# Nanobody design against a bacterial STAS/SEC14 domain-containing protein

Target sequence: MSSVKPEFIDHNNKKIFYLNFSNMEKDIIPAFMEEAKQILSSNPPTSVLFLANVNKMSFDKVIVKNFVGFFKFTKTYTKRTAVIGLDTIKKMLYEAVLVLSGRGNENIRVFDGPNAEAKAKDWLTI

Starting nanobody, numbered sequentially like the target: DVQLQASGGGSVQAGGSLRLSCVASQNIDSFIAMGWYRQVPGSQRERVALINSHSASYAGSVEGRFTISRDNAKNSIYLQMNNLKPEDSAVYYCRAAARISYWGQGTQVTVSS

Here is the predicted structure of the unmutated complex.
């Protein structure tokens, strides 16, 4: 059973920082992000493999702003990021978050389909 | 299944204080956050305070007057409400947020002018 909190998980002898936002109610997202930031503060720059699951999330202007700030914060720590759970509407919001947070797309990939999580984990741990 | 039991409501005069308690049926470290919400009839439930293991946050209307705290050993959170105003009158609900949220039954707070 996966934790509801941000946590490192093992895959192919590497650690993946798993951010499970799936079905998370909008007003809890900032608390989840704050917990994630506290965990990340002890990690070296450019060292973290992120897996973000945004399946069945609801978005509004406030949540988009929260994600922009979060992506800015995590940029320092990121080696690679995989995103799963994006639908068509969320892909438009995702692109806006990338632009506003100043993130390029070189170290971030989106994975779709029934094997998205497995593909994401494998790509993260190359 | 998670159960939350809220208590500590009552009637007080404006300027008074009350302390709300909420006991969870499981270890509160298992939740992303816990908090207090309030609702008057005919309105949407509004956030009053949220707390996790690192920090607390408050609605602007209660900041400086209300303090949320947690006691992991007792699986509880508390809301200390000082300098109460008639506008604080509402049913106060405890919330525990995990993948979904769990809610207590609520406790009535009535502040007389």
């Amino acid at each position: 059973m996966s934790s509801v909190k941000p946590e490192f998980i093992d895959h192919n002898n590497k650690k993946i920082f798993y951010l499970n936002f799936s079905n998370m109610e909008k007003d809890i997202i900032p608390a989840f992000m704050e917990e994630a930031k506290q965990i990340l503060s002890s990690n070296p720059p450019t060292s973290v493999l992120f897996l973000a699951n945004v399946n069945k999330m609801s978005f509004d202007k406030v949540i988009v702003k929260n994600f922009v700030g979060f992506f800015k914060f995590t940029k320092t720590y990121t080696k690679r990021t995989a995103v799963i759970g994006l639908d068509t509407i969320k892909k438009m919001l995702y692109e806006a978050v990338l632009v506003l947070s100043g993130r390029g797309n070189e170290n971030i990939r989106v994975f779709d389909g029934p094997n998205a999580e497995a593909k994401a984990k494998d790509w993260l741990t190359i | 299944d998670v159960q939350l039991q809220a208590s500590g409501g009552g009637s007080v005069q404006a300027g008074g204080s009350l302390r709300l308690s909420c006991v969870a049926s499981q270890n509160i470290d298992s939740f992303i956050a816990m908090g207090w919400y309030r609702q008057v009839p005919g309105s949407q439930r509004e956030r009053v305070a949220l707390i996790n293991s690192h920090s607390a946050s408050y609605a602007g209307s209660v900041e400086g007057r209300f303090t949320i705290s947690r006691d992991n050993a007792k699986n509880s959170i508390y809301l200390q409400m000082n300098n109460l105003k008639p506008e604080d009158s509402a049913v106060y609900y405890c919330r525990a947020a995990a993948r979904i949220s769990y809610w207590g039954q609520g406790t009535q707070v009535t502040v007389s002018s």

All structures and binding outcomes here are model predictions, and experiments might show something different.

## CDR3 and the target's N-terminal loop

Problem: How does glutamine in place of the binder's Arg99 compare with the starting design?

Solution: The prediction is about level, so the start remains the running best. Both side chains pack against target Val4, which suggests that this contact needs no positive charge. Elsewhere, binder His54 loses its hydrogen bond to target Glu35 at no evident cost.

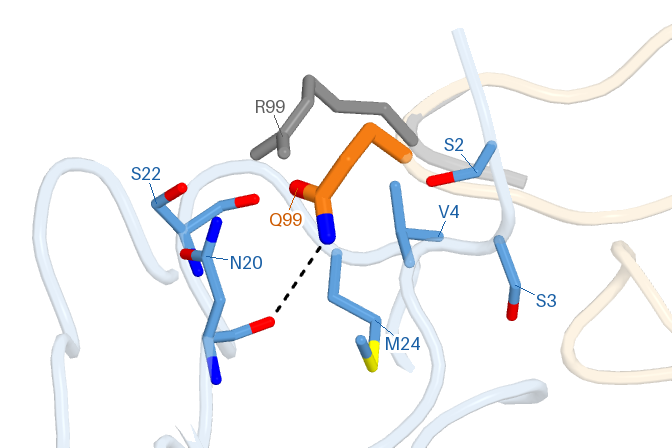
Glutamine in place of Arg99 near target Val4, Asn20 and Ser22, with the old side chain gray, the new one orange and target residues blue. These views use one predicted model apiece and draw its polar contacts as dashes; only those that persist from model to model count as bonds in the text.

## CDR2 and the target helix

Problem: What follows from valine in place of the binder's Ser53?

Solution: It comes out behind in the prediction, and serine stays. Serine donates a hydrogen bond to target Glu35, whereas the valine variant cannot be placed reliably. A branched, nonpolar group probably fits poorly beside that carboxylate.

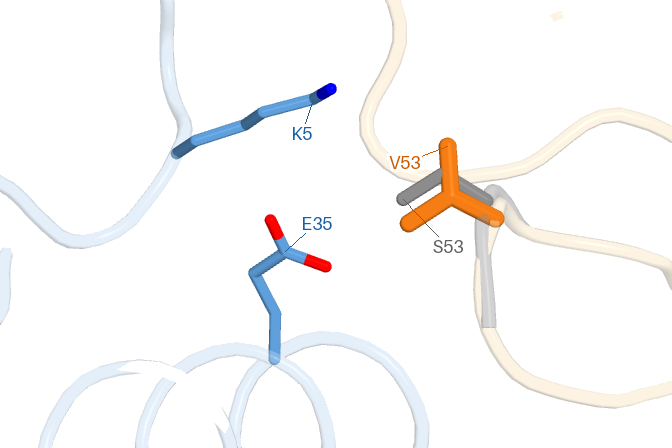
Valine in place of Ser53, with target Lys5 and Glu35.

Problem: How does the binder fare with glutamine in place of Asn52?

Solution: This mutation comes out ahead in the prediction and becomes the running best. Asparagine only grazes target Ala31 and Glu35. Glutamine, one carbon longer, packs on Ala31 and hydrogen-bonds to its backbone, so reach is the likely advantage.

Binder Arg47 also gains a salt bridge to target Asp27. The binder loses the hydrogen bonds from Tyr37 to Asp27 and from Ser53 and His54 to Glu35.

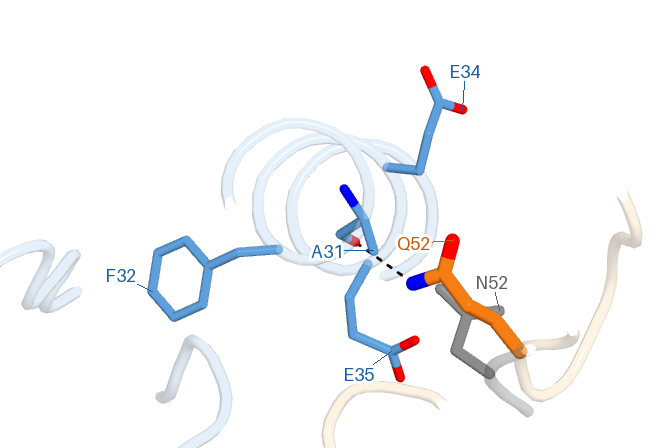
Glutamine in place of Asn52, with target Ala31, Phe32, Glu34 and Glu35.

Problem: What does valine in place of the binder's new Gln52 do?

Solution: The design falls behind the running best in the prediction. Valine still packs on target Ala31, but its side chain cannot hydrogen-bond to the backbone. Binder Ser53 recovers its bond to target Glu35, while binder Arg47 and His54 lose hold of target Asp27 and Gln38, respectively. Packing alone seems insufficient here.

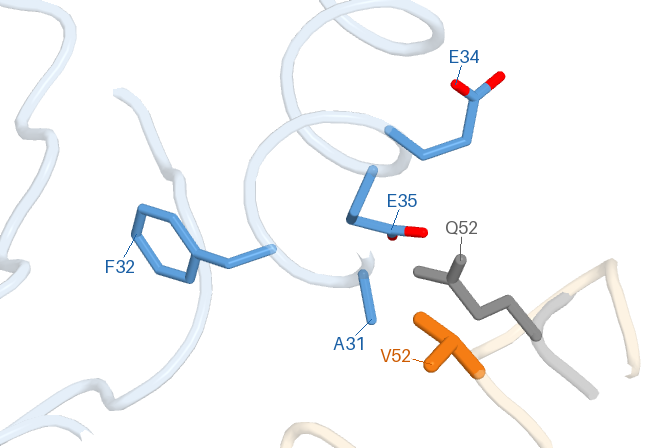
Valine in place of Gln52, with target Ala31 and Glu35.

Problem: And histidine in place of the binder's Gln52?

Solution: Histidine also comes out behind in the prediction, so glutamine is kept. The ring packs on target Ala31 without making the backbone bond, perhaps because it is less adaptable than a flexible amide. Binder Ser53 and His54 gain contacts with target Glu35, but the Arg47 salt bridge disappears.

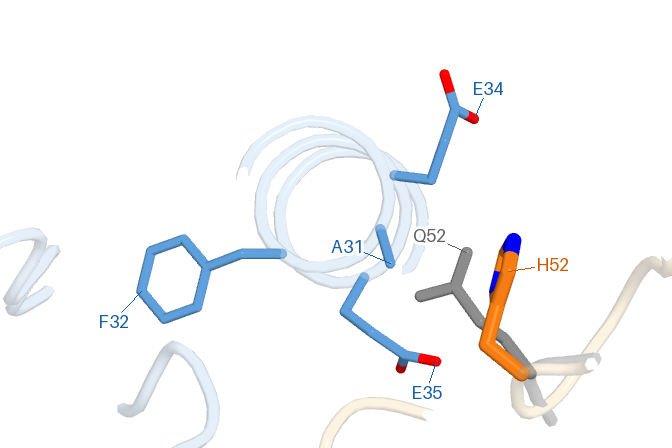
Histidine in place of Gln52, with target Ala31 and Glu35.

## CDR1 and the target's N-terminal loop

Problem: What is the effect of serine in place of the binder's Phe31?

Solution: It lands far behind in the prediction and is dropped. Phenylalanine only brushes target Lys5, yet with serine no dependable pose emerges. That faint contact does not explain the loss; hydrophobic bulk may help shape CDR1.

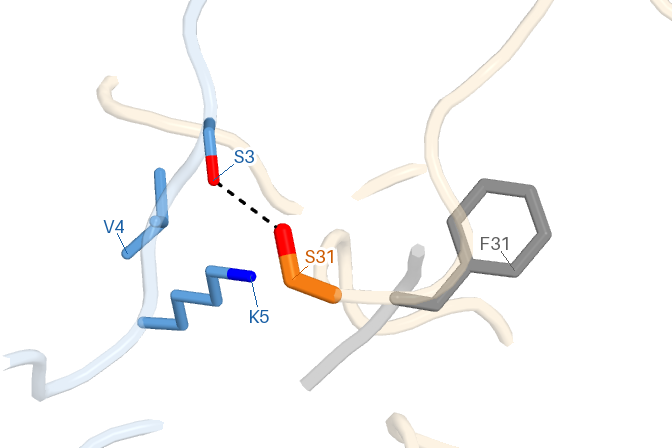
Serine in place of Phe31, with target Ser3, Val4 and Lys5.

## CDR3 between the target's loops

Problem: How does aspartate in place of the binder's Ser101 perform?

Solution: The prediction puts it far behind the running best. Serine hydrogen-bonds to target Glu25, while the aspartate variant has no reliable docking arrangement. Replacing a hydroxyl donor with a negative charge next to glutamate plausibly causes repulsion.

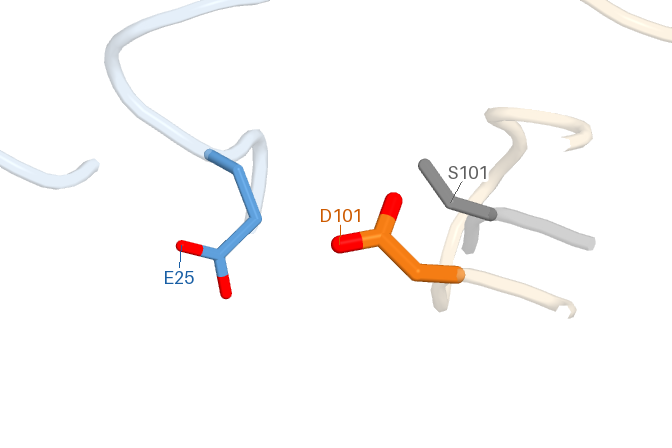
Aspartate in place of Ser101, with target Glu25.

Problem: What about leucine in place of the binder's Ser101?

Solution: Leucine, too, comes out far behind in the prediction, and serine is retained. The model again cannot settle on a complex. Leucine is uncharged, so repulsion cannot explain both trials. Both replacements are larger than serine and lack the hydroxyl that bonds to target Glu25, which may be the common cause.

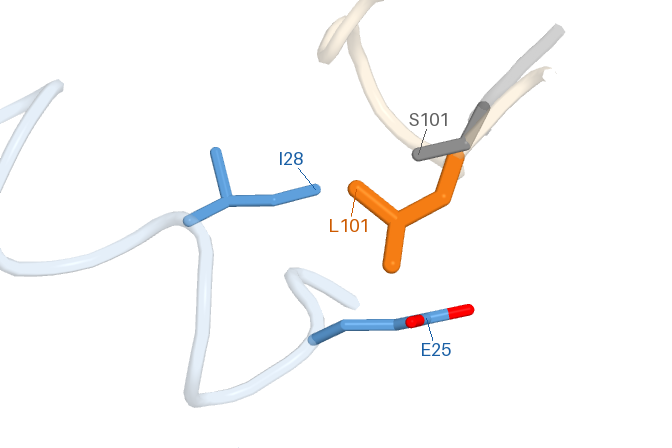
Leucine in place of Ser101, with target Glu25 and Ile28.

Problem: Where does isoleucine in place of the binder's Ala98 leave the design?

Solution: It is far behind in the prediction, so alanine stays. Alanine packs against target Val4, but isoleucine leaves the binder's placement uncertain. There may be room for little more than a methyl group.

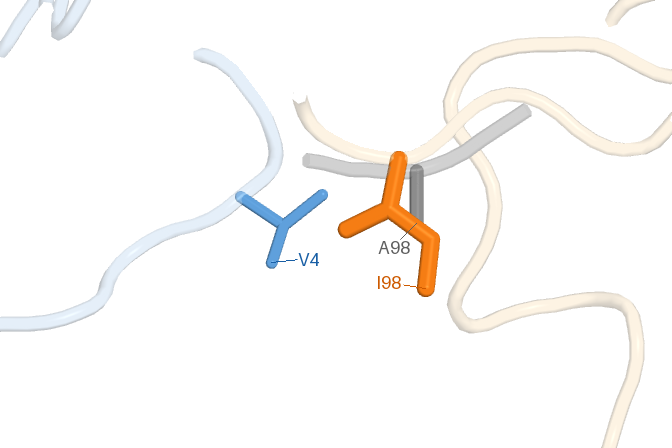
Isoleucine in place of Ala98, with target Val4.

Problem: How does tyrosine in place of the binder's Arg99 compare?

Solution: It comes out far behind in the prediction and is set aside. In the current running best, arginine packs on target Asn20 and hydrogen-bonds to the backbone of Asn20 and Ser22. Tyrosine packs on Val4 and Asn20 and bonds to Asn20, but misses Ser22. Binder His54 regains its bond to target Glu35, and Arg47 loses its salt bridge. A rigid ring probably follows this target loop less well than arginine does.

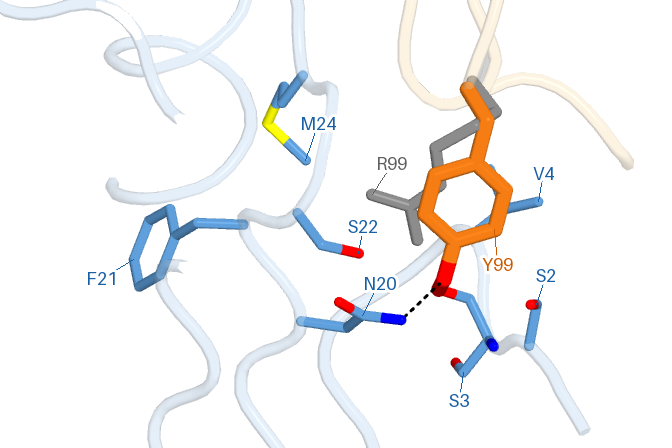
Tyrosine in place of Arg99, with target Val4, Asn20 and Ser22.

## CDR1 and the target's hydrophobic patch

Problem: What happens with leucine in place of the binder's Phe31?

Solution: Leucine moves ahead in the prediction and joins Gln52 in the running best. Where phenylalanine brushed target Lys5, leucine lightly touches Met1, Val4 and Lys5. Binder Gln52 and Ser53 gain hydrogen bonds to target Glu35, although binder Arg47 and Arg95 lose salt bridges to target Asp27 and Glu25, respectively. The benefit may be indirect: leucine keeps the hydrophobic character that serine lacks and could let the loops settle differently.

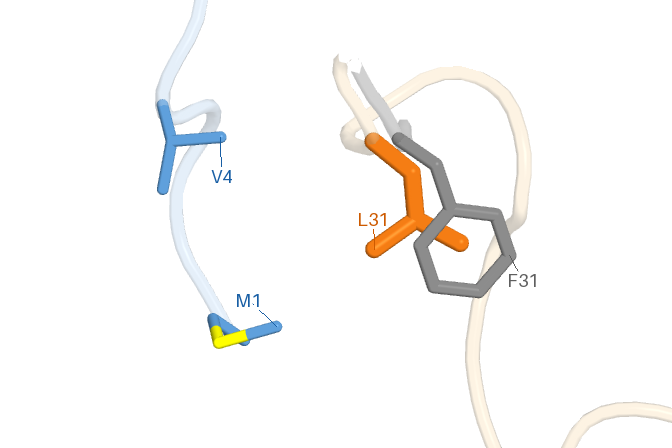
Leucine in place of Phe31, with target Met1 and Val4.

Problem: What does tyrosine in place of the binder's Ile32 bring?

Solution: The mutation ends up far behind in the prediction, and isoleucine remains. Isoleucine nestles among target Val4, Met24, Ile28, Ala31 and Phe32; with tyrosine, no trustworthy pose is found. This nonpolar pocket is probably too tight for a ring tipped with a hydroxyl.

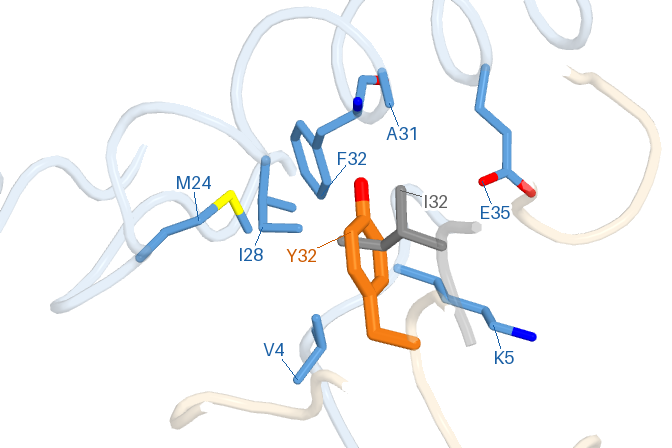
Tyrosine in place of Ile32, with target Val4, Met24, Ile28, Ala31 and Phe32.

## CDR3 around target Met24 and Ile28

Problem: With Leu31 now in the binder, how does tyrosine in place of Arg99 fare?

Solution: Once more it comes out far behind in the prediction, and arginine stays. Tyrosine keeps the backbone-to-backbone bond with target Glu25 and packs on Val4 and Met24. However, it gives up arginine's packing on Asn20 and its bonds to the Asn20 and Ser22 backbone. The new hydrophobic contacts apparently cannot compensate.

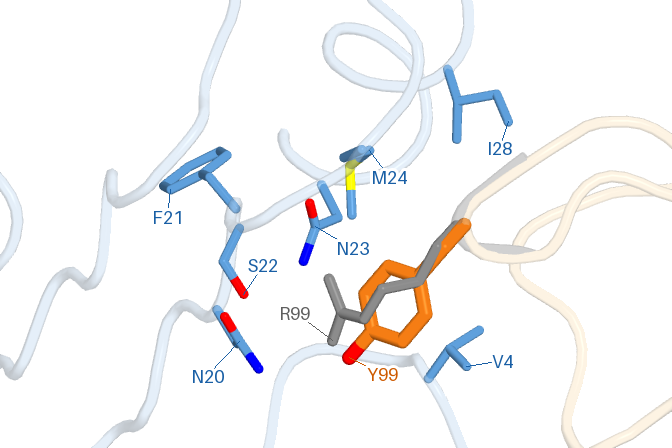
Tyrosine in place of Arg99, with target Val4, Asn20, Ser22 and Met24.

Problem: What results from leucine in place of the binder's Ala97?

Solution: The prediction places it ahead, and Leu97 is carried forward with Leu31 and Gln52. Both alanine and leucine pack on target Ile28, but the larger side chain probably covers it more fully. Binder Arg95 also recovers its salt bridge to target Glu25, and binder Arg99 adds packing on target Asn23 and Met24.

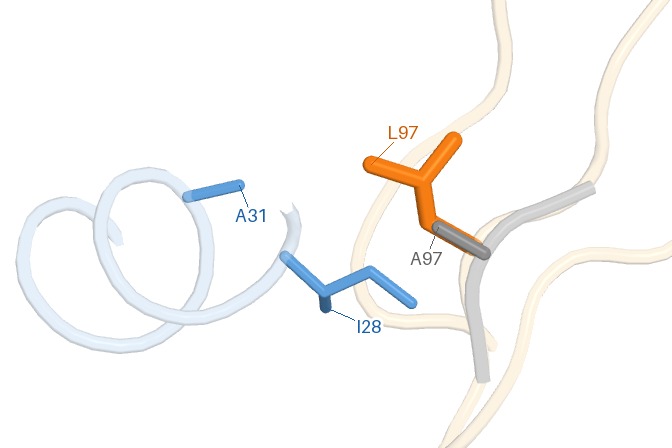
Leucine in place of Ala97, with target Ile28 and Ala31.

## CDR2 beside target Lys5 and Glu35

Problem: How does the binder respond to tyrosine in place of Ser53?

Solution: It comes out behind in the prediction, so serine is kept. Serine now hydrogen-bonds to both target Lys5 and Glu35, whereas tyrosine makes no lasting target contact. Binder Arg99 gains a bond to the backbone of target Ser3, but binder Ile32 loses touch with target Met24. Taken with the valine trial, this suggests a need for a small polar side chain.

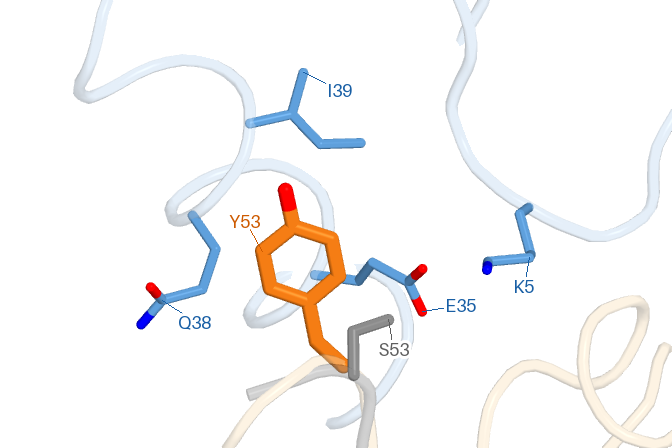
Tyrosine in place of Ser53, with target Lys5, Glu35 and Gln38.

## CDR3 beside target Glu25

Problem: What comes of threonine in place of the binder's Ile100?

Solution: Neither design pulls ahead in the prediction, and the running best keeps isoleucine. Threonine preserves the packing on target Glu25 and adds a hydrogen bond to it. Meanwhile, binder Arg95 loses its salt bridge to Glu25, and binder Arg99 trades packing on target Asn23 and Met24 for Val4. The gains and losses seem to cancel.

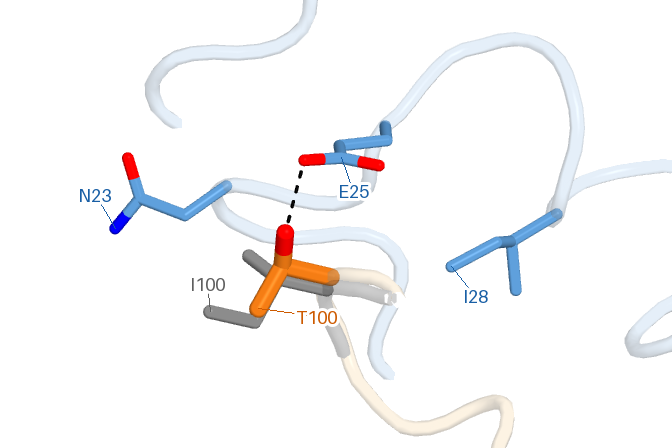
Threonine in place of Ile100, with target Asn23, Glu25 and Ile28.

## What this target wants from a binder

The best design overall has leucine in place of Phe31, glutamine in place of Asn52 and leucine in place of Ala97. It comes out far ahead of the start in the prediction, with a confidently modelled interface.

Final sequence: DVQLQASGGGSVQAGGSLRLSCVASQNIDSLIAMGWYRQVPGSQRERVALIQSHSASYAGSVEGRFTISRDNAKNSIYLQMNNLKPEDSAVYYCRALARISYWGQGTQVTVSS

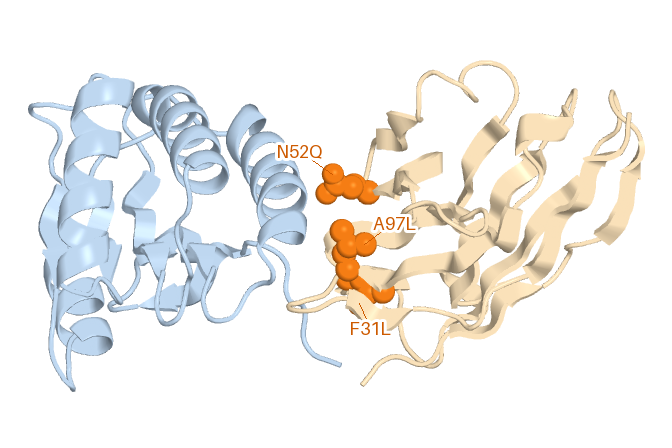
The whole final complex, with the target pale blue, the binder pale orange and side chains that differ from the start as orange spheres.

The predictions favor a closely fitted hydrophobic center. Binder Ile32 occupies the pocket lined by target Val4, Met24, Ile28, Ala31 and Phe32, while binder Leu97 covers Ile28 and the small Ala98 rests on Val4. At binder position 31, leucine does better than phenylalanine despite little direct contact.

Around this center, they favor polar groups with suitable reach. Binder Gln52 bonds to target Glu35 and the Ala31 backbone, and binder Ser53 links target Lys5 and Glu35. The binder's Asp29 and Ser30 hold the target's N-terminal loop. Binder Arg95 pairs with target Glu25 and Asp27, binder Ser101 bonds to Glu25, and binder Arg99 follows the target backbone at Asn20 and Ser22. Glutamine matches Arg99 in the starting design, the only setting where it is tried, and position 100 accepts isoleucine or threonine.

The predictions argue against tyrosine at binder positions 32, 53 and 99, serine at 31, valine at 52 or 53, histidine at 52, isoleucine at 98, and aspartate or leucine at 101.